Researcher: The target is a cytochrome c7-like domain-containing protein from an Acidobacteriota bacterium: MLRQQHNLGYGLALAATSVLLWGLLKGRGPNYDPAAQSGPQEPGATSGVFTPAHPSLADAWRDFFNRRPAPEQPIAYTHKVHLVKVGMHCTDCHVGADTGPDARIPGVKVCMTCHQVIATDKPEIKKLAAYLQRGEEIPWQRVYGFTALAHLKFNHAPHIRASVDCKVCHGDMTQVTVAARSVDITMGFCIDCHKAKNASIDCTVCHF

The starting nanobody, numbered sequentially along its chain, is: EVQLVESGGGLVQAGGSLRLSCVASGITSPSSIMAWYRQPPGNERDWVATILRRGTIYADSVKGRFTVSRDNAKNTLYLQMNSLEPEDTATYYCWDLRYDIWGQGTLVTVSS

Backbone model:
Amino acid sequence: MLRQQHNLGYGLALAATSVLLWGLLKGRGPNYDPAAQSGPQEPGATSGVFTPAHPSLADAWRDFFNRRPAPEQPIAYTHKVHLVKVGMHCTDCHVGADTGPDARIPGVKVCMTCHQVIATDKPEIKKLAAYLQRGEEIPWQRVYGFTALAHLKFNHAPHIRASVDCKVCHGDMTQVTVAARSVDITMGFCIDCHKAKNASIDCTVCHF
Amino acid sequence: EVQLVESGGGLVQAGGSLRLSCVASGITSPSSIMAWYRQPPGNERDWVATILRRGTIYADSVKGRFTVSRDNAKNTLYLQMNSLEPEDTATYYCWDLRYDIWGQGTLVTVSS
């Protein structure tokens, strides 16, 4: 009883208990109707279980279990193929991580160094060639980042110098086709690692 | 300042060989990806070969005739060109992915 409820109902216990029946019959039990609005807030809700950060129950469930969908990218780049089959390293493409704050997203010229002769018949490679021909960069959707409101001053270079493996923060990209967020880099994540490595946890070291 | 300097170009008869060098200076660590390009007179710059950590890839026009190698201790990229043809006449450039820089080029002329 408690074990079963632990997996299904707990995300709902804080918001309201919702089971499949929370799509609500007109009965006023615990699994119900679009509630009548009460109080000053206007949620715009159509179901009983969502937040402003999650437009659907499926999205809320995925975020809770850290299973966010891969973004739809302009190019279906496959990290697994390039890391495992080709044998590239992260900094072969993500230049600047070892010397500064940012691991840059590679430009289309980087891709075309090889793809001007490799797999030229593939639809994804034809898209790459078209970006290069137009003098445009690929409009990648960002997978990892911080909101400006966090006022975070993050720097890759000290972490690389400390021999922190890229997969600690970014997950094991050797198993990934289209990149998606697989590690939740929260303030607690940073602090836990800094404590374990006896690194600073002073607020102003990370925030401005 | 990071610089690439190509050398070893010159005049050679068809069927001959040349070895080009590209010396990188001002770098802190060797790039894992470097390439050779060439620009035939009056034409656009064409890709020749790329060297990776685990291999090399070549343009079809040079495969089997050209070989890329490097010496990371000397920060030097090499292009060994054999069985040269008049169509190989071009200014040859090296390119470094990490710094996104080019050398000034070295001219190769292959006479018939």
């Amino acid at each position: 009883m408690l074990r079963q409820q632990h997996n299904l109902g707990y995300g709902l216990a804080l918001a309201a208990t919702s089971v499949l029946l929370w799509g609500l019959l007109k009965g006023r039990g615990p699994n119900y109707d679009p509630a009548a609005q009460s109080g000053p807030q206007e949620p715009g809700a159509t179901s009983g279980v969502f937040t402003p950060a999650h437009p659907s129950l499926a999205d809320a469930w995925r975020d809770f279990f850290n299973r966010r969908p891969a973004p739809e990218q302009p190019i279906a780049y496959t990290h697994k193929v390039h890391l495992v089959k080709v044998g590239m390293h992260c900094t072969d493409c993500h230049v600047g991580a070892d010397t500064g704050p940012d691991a840059r997203i590679p430009g289309v010229k980087v891709c075309m160094t090889c793809h001007q002769v490799i797999a030229t018949d593939k639809p994804e490679i034809k898209k790459l060639a078209a970006y290069l021909q137009r003098g445009e960069e690929i409009p990648w959707q960002r997978v990892y980042g911080f909101t400006a409101l966090a006022h975070l001053k993050f720097n890759h270079a000290p972490h690389i110098r400390a021999s922190v493996d890229c997969k600690v923060c970014h997950g094991d990209m050797t198993q990934v086709t289209v990149a998606a967020r697989s590690v939740d880099i929260t303030m607690g994540f940073c602090i836990d690692c800094h404590k374990a490595k006896n690194a600073s946890i002073d607020c102003t070291v990370c925030h401005f | 300042e990071v610089q690439l300097v190509e050398s070893g170009g010159g005049l050679v008869q068809a069927g001959g060989s040349l070895r080009l060098s590209c010396v990188a200076s001002g770098i802190t660590s060797p790039s894992s990806i470097m390439a050779w390009y060439r620009q035939p007179p009056g034409n656009e710059r064409d890709w020749v070969a790329t060297i990776l950590r685990r291999g090399t890839i070549y343009a079809d026009s040079v495969k089997g005739r050209f070989t890329v190698s490097r010496d990371n201790a000397k920060n030097t990229l090499y292009l060994q060109m054999n069985s040269l043809e008049p169509e190989d006449t071009a200014t040859y450039y090296c390119w470094d992915l990490r710094y996104d820089i080019w050398g000034q080029g070295t001219l190769v002329t292959v006479s018939s």

Modeller: All structures and outcomes here are computed predictions, with no experimental check.

Researcher: What do I33V and T50S do to the nanobody?

Modeller: They are predicted to weaken binding, so the start remains the working design. Binder Ile33 rests against target Asp92, and binder Thr50 against target Thr113. Each substitution removes a methyl group, which may loosen that fit, but the mutant cannot be placed reliably.

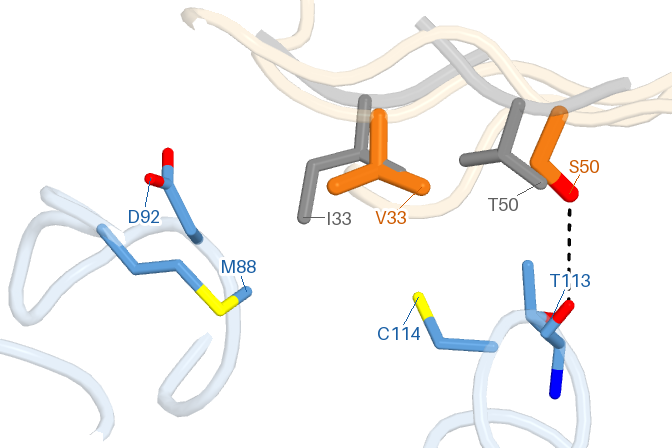
I33V and T50S near target Asp92 and Thr113, with old side chains gray, new ones orange and target residues blue. Each close-up shows one of several predicted models, with close polar atoms joined by dashes; some don't hold up in repeat predictions, and the text doesn't count them.

Researcher: What about L52Y and I57L, in CDR2?

Modeller: Predicted affinity increases, and both enter the working design. Tyr52 settles against target Val86, which Leu52 only grazes. Leu57 keeps target Cys114 and Ile118 and adds Val117. Fuller hydrophobic coverage may outweigh binder Ile33 losing target Asp92.

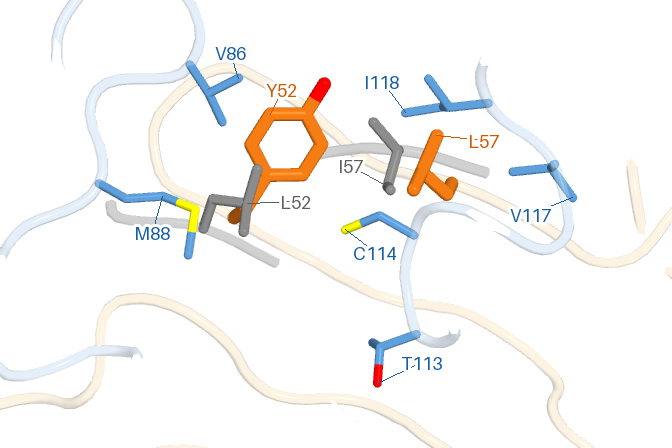
L52Y and I57L with target Val86, Cys114, Val117 and Ile118.

Researcher: And R54P, Y58L, L97N and D100E?

Modeller: They are predicted to strengthen binding greatly, and all are carried forward. Pro54 gives up arginine's hydrogen bond to the target Val84 backbone and lies against target Val86 and Met88. In CDR3, Asn97 keeps target Val110 and adds a hydrogen bond to the target Asp92 backbone. Glu100 forms a salt bridge with target Arg104, where the shorter aspartate has no steady partner. Position 58 still skims target Val117. The new polar links plausibly help, though no substitution is isolated.

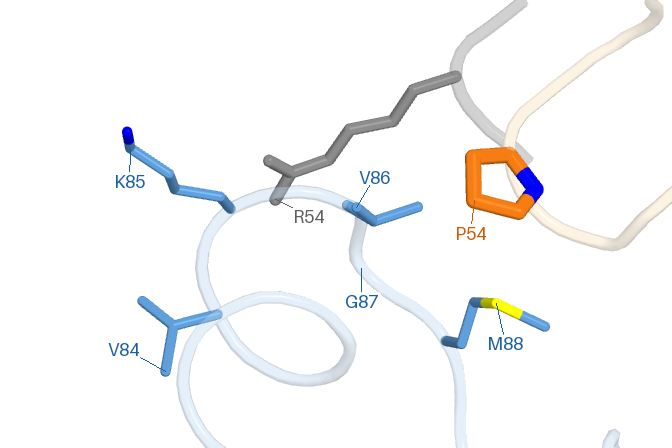
R54P beside target Val84, Val86 and Met88.

Researcher: How do T28Q, T50S, W95Y and R98F fare?

Modeller: This is a far poorer predicted binder. Ser50 lacks threonine's hydrogen bond to the target Thr113 backbone. Tyr95 only brushes target Lys109, whereas tryptophan covers Lys109, Val110 and Thr113. Phe98 touches target Val95 and Arg104 but cannot replace arginine's salt bridge to target Asp98, and binder Glu100 loses its bridge too. Position 28 has little contact either way.

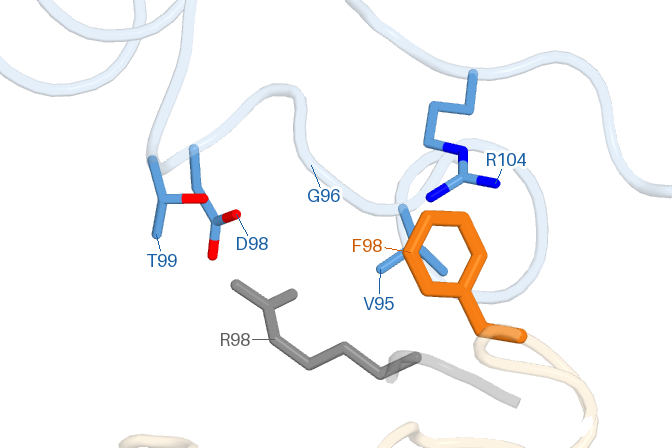
R98F with target Val95, Asp98 and Arg104.

Researcher: What happens with I33L and G55S?

Modeller: The predicted effect is positive, and this becomes the working design. Leu33 leaves target Met88 and only grazes target Val110 and Thr113, while position 55 has no steady contact before or after, so their own contacts explain little. The benefit may be indirect: binder Tyr52 gains a hydrogen bond to target Asp92, and binder Trp47 meets target Thr113, although some other packing is lost.

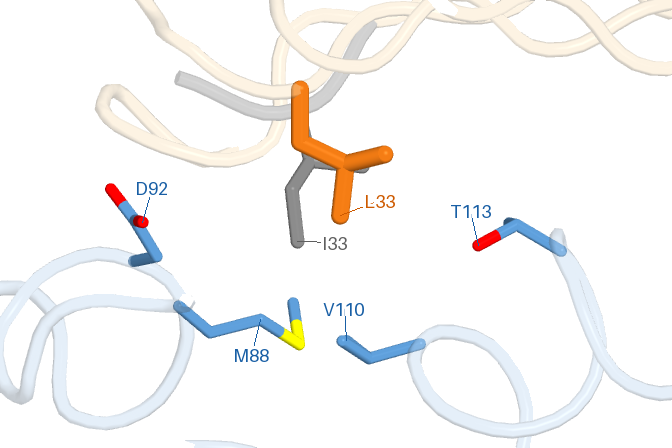
I33L among target Met88, Asp92, Val110 and Thr113.

Researcher: And P30D, S31G, Y52L and E100D?

Modeller: Predicted affinity decreases sharply. Leu52 still touches target Met88 and Asp92 but has no hydroxyl for hydrogen bonding. Asp100 pairs with target Lys109 instead of Arg104. Binder Ser32, Arg53 and Arg98 also lose polar links, suggesting a wider disturbance. Positions 30 and 31 remain without steady partners.

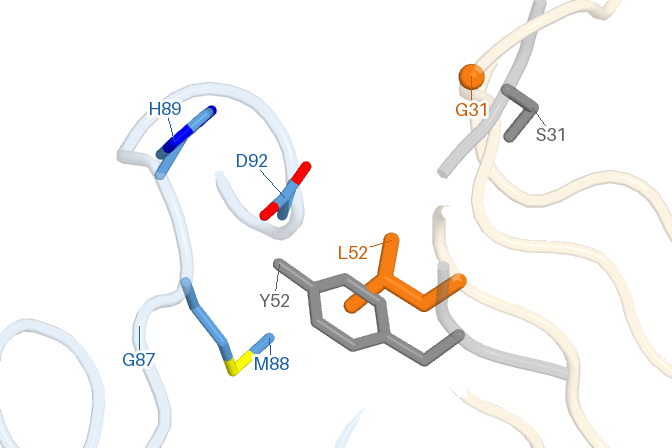
Y52L and S31G near target Met88, His89 and Asp92.

Researcher: What of S32R with W95E?

Modeller: The pair is predicted to be deleterious. Arg32 replaces serine's hydrogen bond to target Asp92 with a salt bridge and hydrogen bonds to target His89, but binder Arg53 loses those same links, so the arginines may compete. Glu95 pairs with target Lys109 at the cost of tryptophan's broad packing.

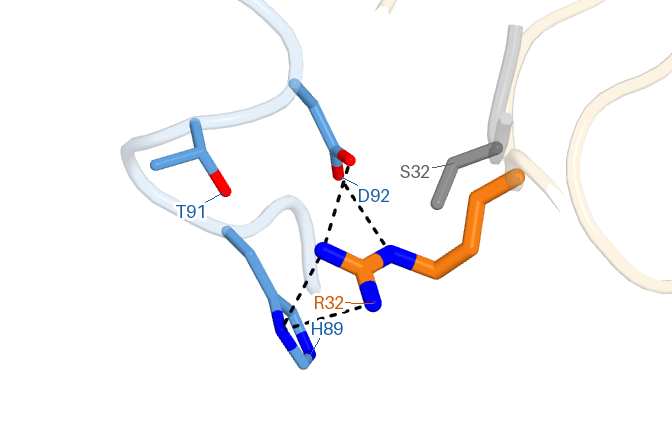
S32R with target His89, Thr91 and Asp92.

Researcher: What do T50V and E100P give?

Modeller: A much poorer predicted binder, with no dependable placement. Valine resembles threonine in shape but lacks the hydroxyl suited to bonding with the target Thr113 backbone. Proline removes the charge facing target Arg104 and constrains the loop. Either could be responsible.

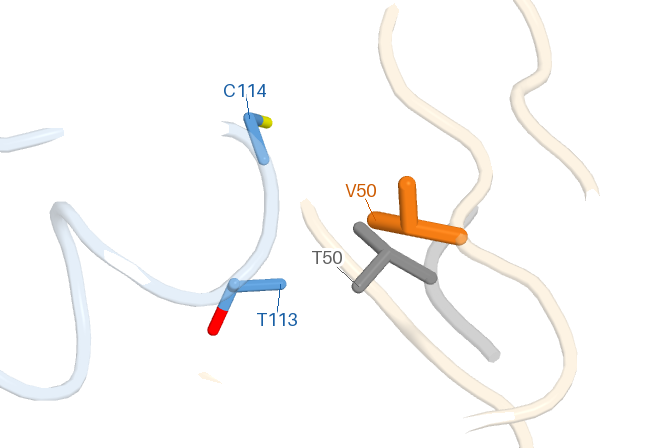
T50V beside target Thr113 and Cys114.

Researcher: And T50R, W95Y, N97K and R98M?

Modeller: They are predicted to weaken binding severely. The mutant's position is uncertain, but arginine may be too bulky against target Thr113. The other substitutions replace side chains that cover target Lys109 and Val110, bond to the target Asp92 backbone and pair with target Asp98.

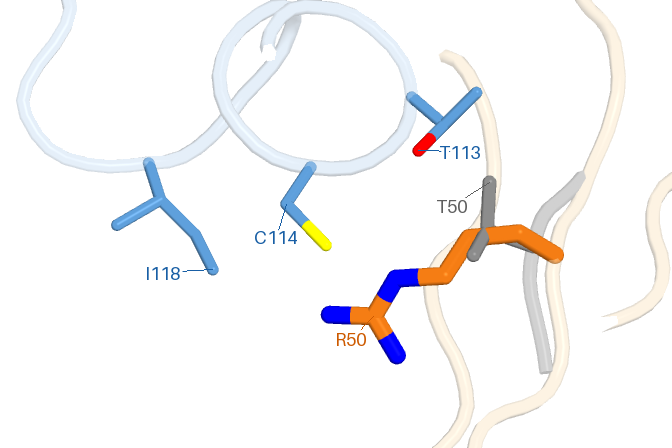
T50R laid onto the earlier design's pose, near target Thr113, Cys114 and Ile118.

Researcher: How about L58M and E100L?

Modeller: The predicted effect is strongly negative. Met58, like leucine, hardly reaches target Val117. Leu100 preserves packing against target Val95 and Arg104 but loses the salt bridge, which suggests that charge matters here. Binder Arg53 also loses its bridge to target Asp92.

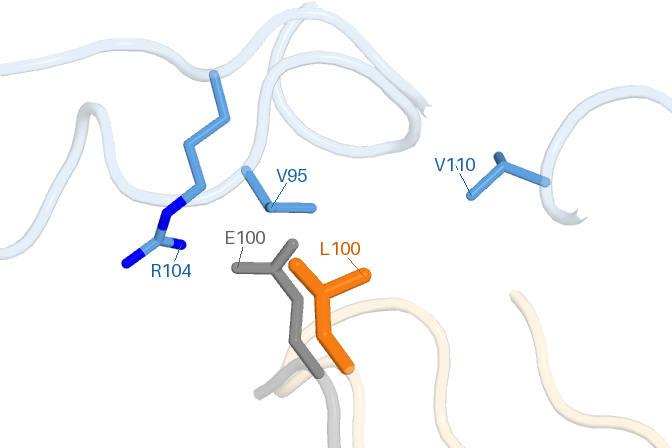
E100L with target Val95, Arg104 and Val110.

Researcher: What follows from Y52G and L58V?

Modeller: Predicted affinity falls steeply, and no reliable complex emerges. Glycine removes the ring and hydroxyl that engage target Met88 and Asp92. That seems a likelier cause than shortening Leu58, which sits at the interface's edge.

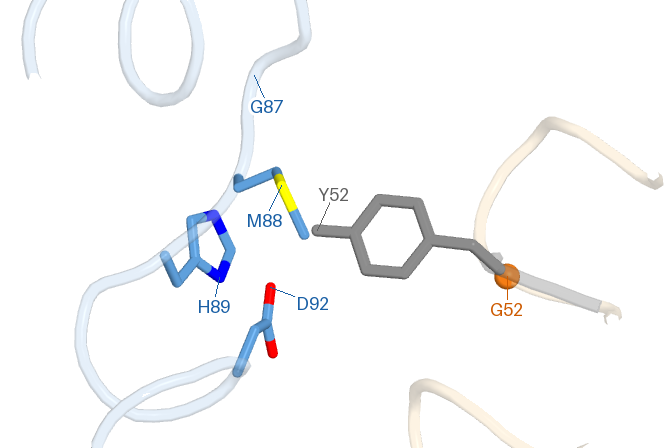
Y52G laid onto the earlier design's pose, near target Met88 and Asp92.

Researcher: And L33I with T50D?

Modeller: They are predicted to be highly deleterious. Asp50 still touches target Thr113 but loses the backbone hydrogen bond, plausibly because a carboxylate cannot donate one. Ile33, like leucine, makes only glancing contacts. Binder Trp47 and Trp95 also come away from target Thr113.

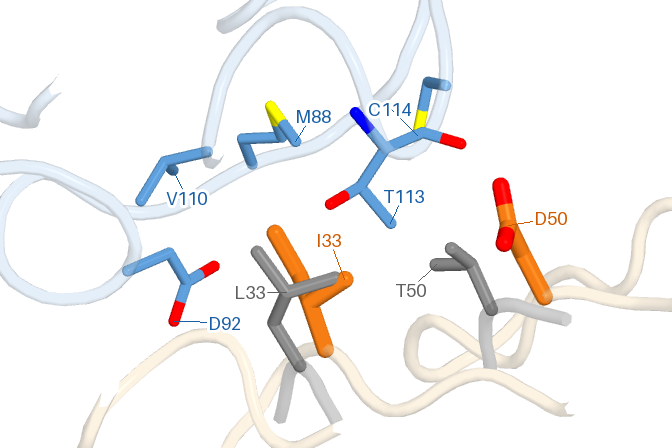
T50D and L33I with target Met88, Asp92 and Thr113.

Researcher: What about Y52K and E100V?

Modeller: This mutant is a far poorer predicted binder and has no trustworthy pose. Lysine could in principle pair with target Asp92, but offers no ring to target Met88, while valine cannot form a salt bridge with target Arg104.

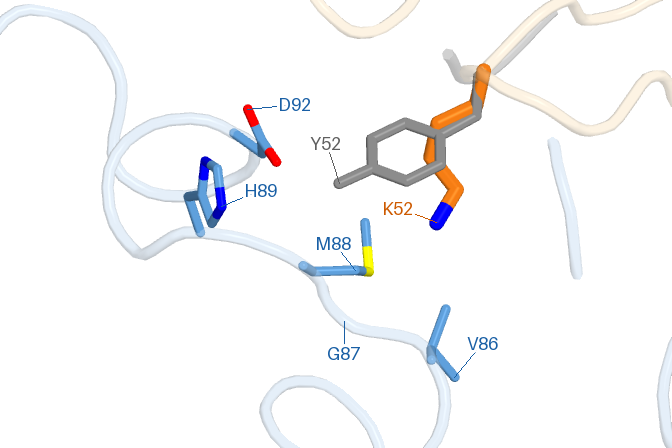
Y52K laid onto the earlier design's pose, near target Val86, Met88 and Asp92.

Researcher: How do R53I and N97L compare?

Modeller: Binding is predicted to weaken greatly. The new contacts are uncertain, but both substitutions put hydrocarbon in place of polar groups. Binder Arg53 normally bonds to target His89 and Asp92, and binder Asn97 to that aspartate's backbone, so these groups may be left unsatisfied.

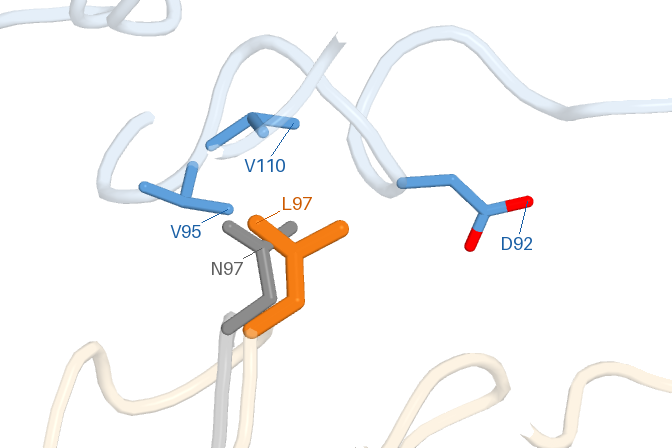
N97L with target Asp92, Val95 and Val110.

Researcher: And L33F with Y52F?

Modeller: Predicted affinity drops substantially. Phe33 fits against target Met88, Val110 and Thr113 more fully than leucine. Phe52 lies on target Val86 and Met88 but loses tyrosine's hydrogen bond to target Asp92. The hydroxyl may matter, though extra bulk at 33 could also hurt.

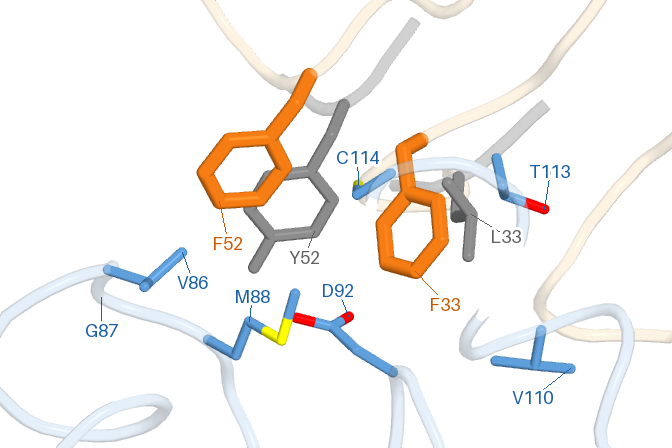
Y52F and L33F among target Val86, Met88, Asp92 and Thr113.

Researcher: What do Y52L, L57A, N97L and E100N do?

Modeller: Their predicted effect is very negative, leaving no credible pose. Alanine is probably too small to span target Cys114, Val117 and Ile118. The leucine side chains cannot hydrogen bond to target Asp92, and asparagine lacks the charge for target Arg104.

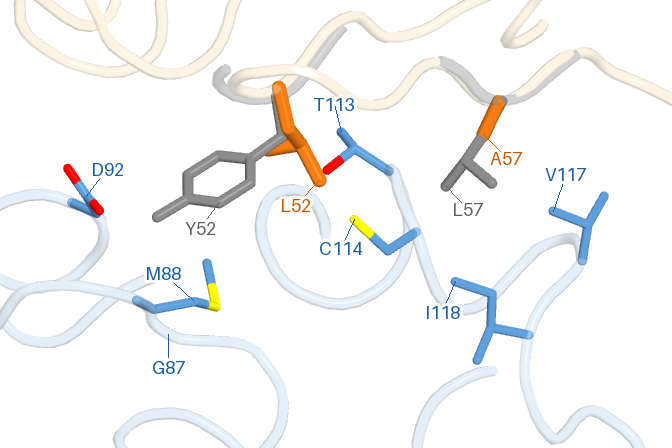
Y52L and L57A laid onto the earlier design's pose, near target Met88, Asp92, Val117 and Ile118.

Researcher: And S29L with L33I?

Modeller: They are predicted to weaken binding greatly. Leu29 brushes target Thr91 and Asp98, where serine has no steady contact, and Ile33 sits more firmly on target Thr113. Binder Tyr52 loses packing against target Asp92, but these small shifts do not explain so large a drop.

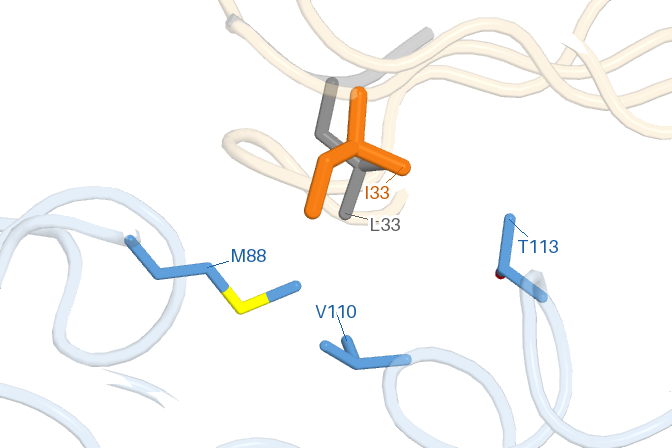
L33I beside target Met88, Val110 and Thr113.

Researcher: What about L58I and R98D?

Modeller: The pair is predicted to be strongly deleterious, and the binding geometry is unresolved. Binder Leu58 hardly meets the target, so charge reversal is the likelier cause: an aspartate replacing binder Arg98 would be expected to repel target Asp98.

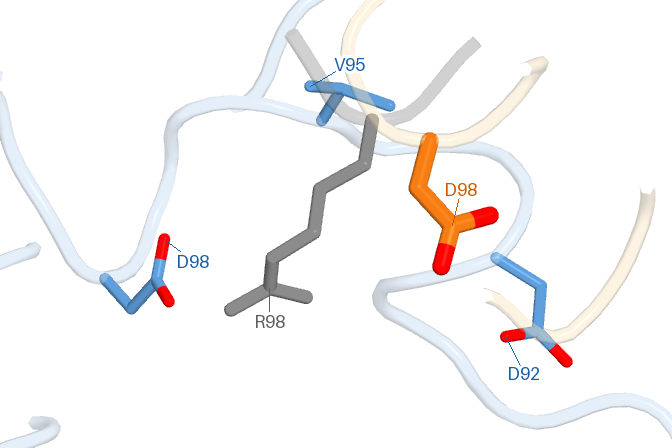
R98D with target Asp92, Val95 and Asp98.

Researcher: Which design comes out best overall?

Modeller: The working design carrying I33L, L52Y, R54P, G55S, I57L, Y58L, L97N and D100E. It is a far better predicted binder than the start, with a confidently modelled interface: EVQLVESGGGLVQAGGSLRLSCVASGITSPSSLMAWYRQPPGNERDWVATIYRPSTLLADSVKGRFTVSRDNAKNTLYLQMNSLEPEDTATYYCWDNRYEIWGQGTLVTVSS

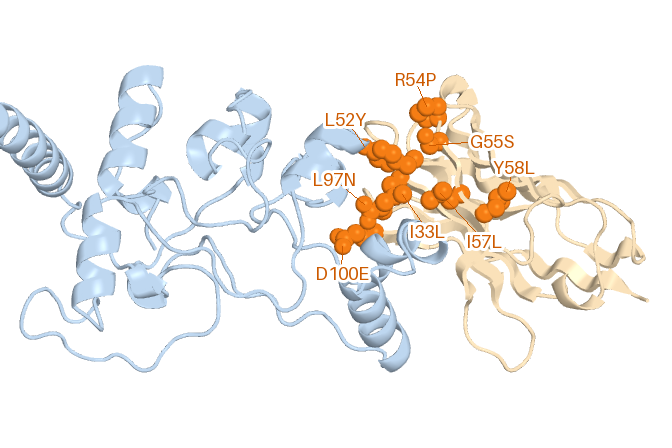
The final complex, with the target pale blue, the binder pale orange and side chains that differ from the start as orange spheres.

Researcher: What does this target want from a binder?

Modeller: The predictions favor hydrogen bond donors around target Asp92, supplied by binder Ser32, Tyr52, Arg53 and Asn97. They also favor complementary charges: binder Arg53 for target Asp92, binder Arg98 for target Asp98, and binder Glu100 for target Arg104.

Along the largely helical target stretch from Lys109 to Ile118, they favor broad packing from binder Tyr37, Trp47, Leu57, Trp95 and Trp102, with binder Thr50 offering both a methyl and a hydroxyl.

They disfavor replacing binder Thr50 or Tyr52, shrinking Trp95, removing the paired charges, or adding a competing arginine at 32. Because the substitutions come in groups, each of these preferences remains an inference.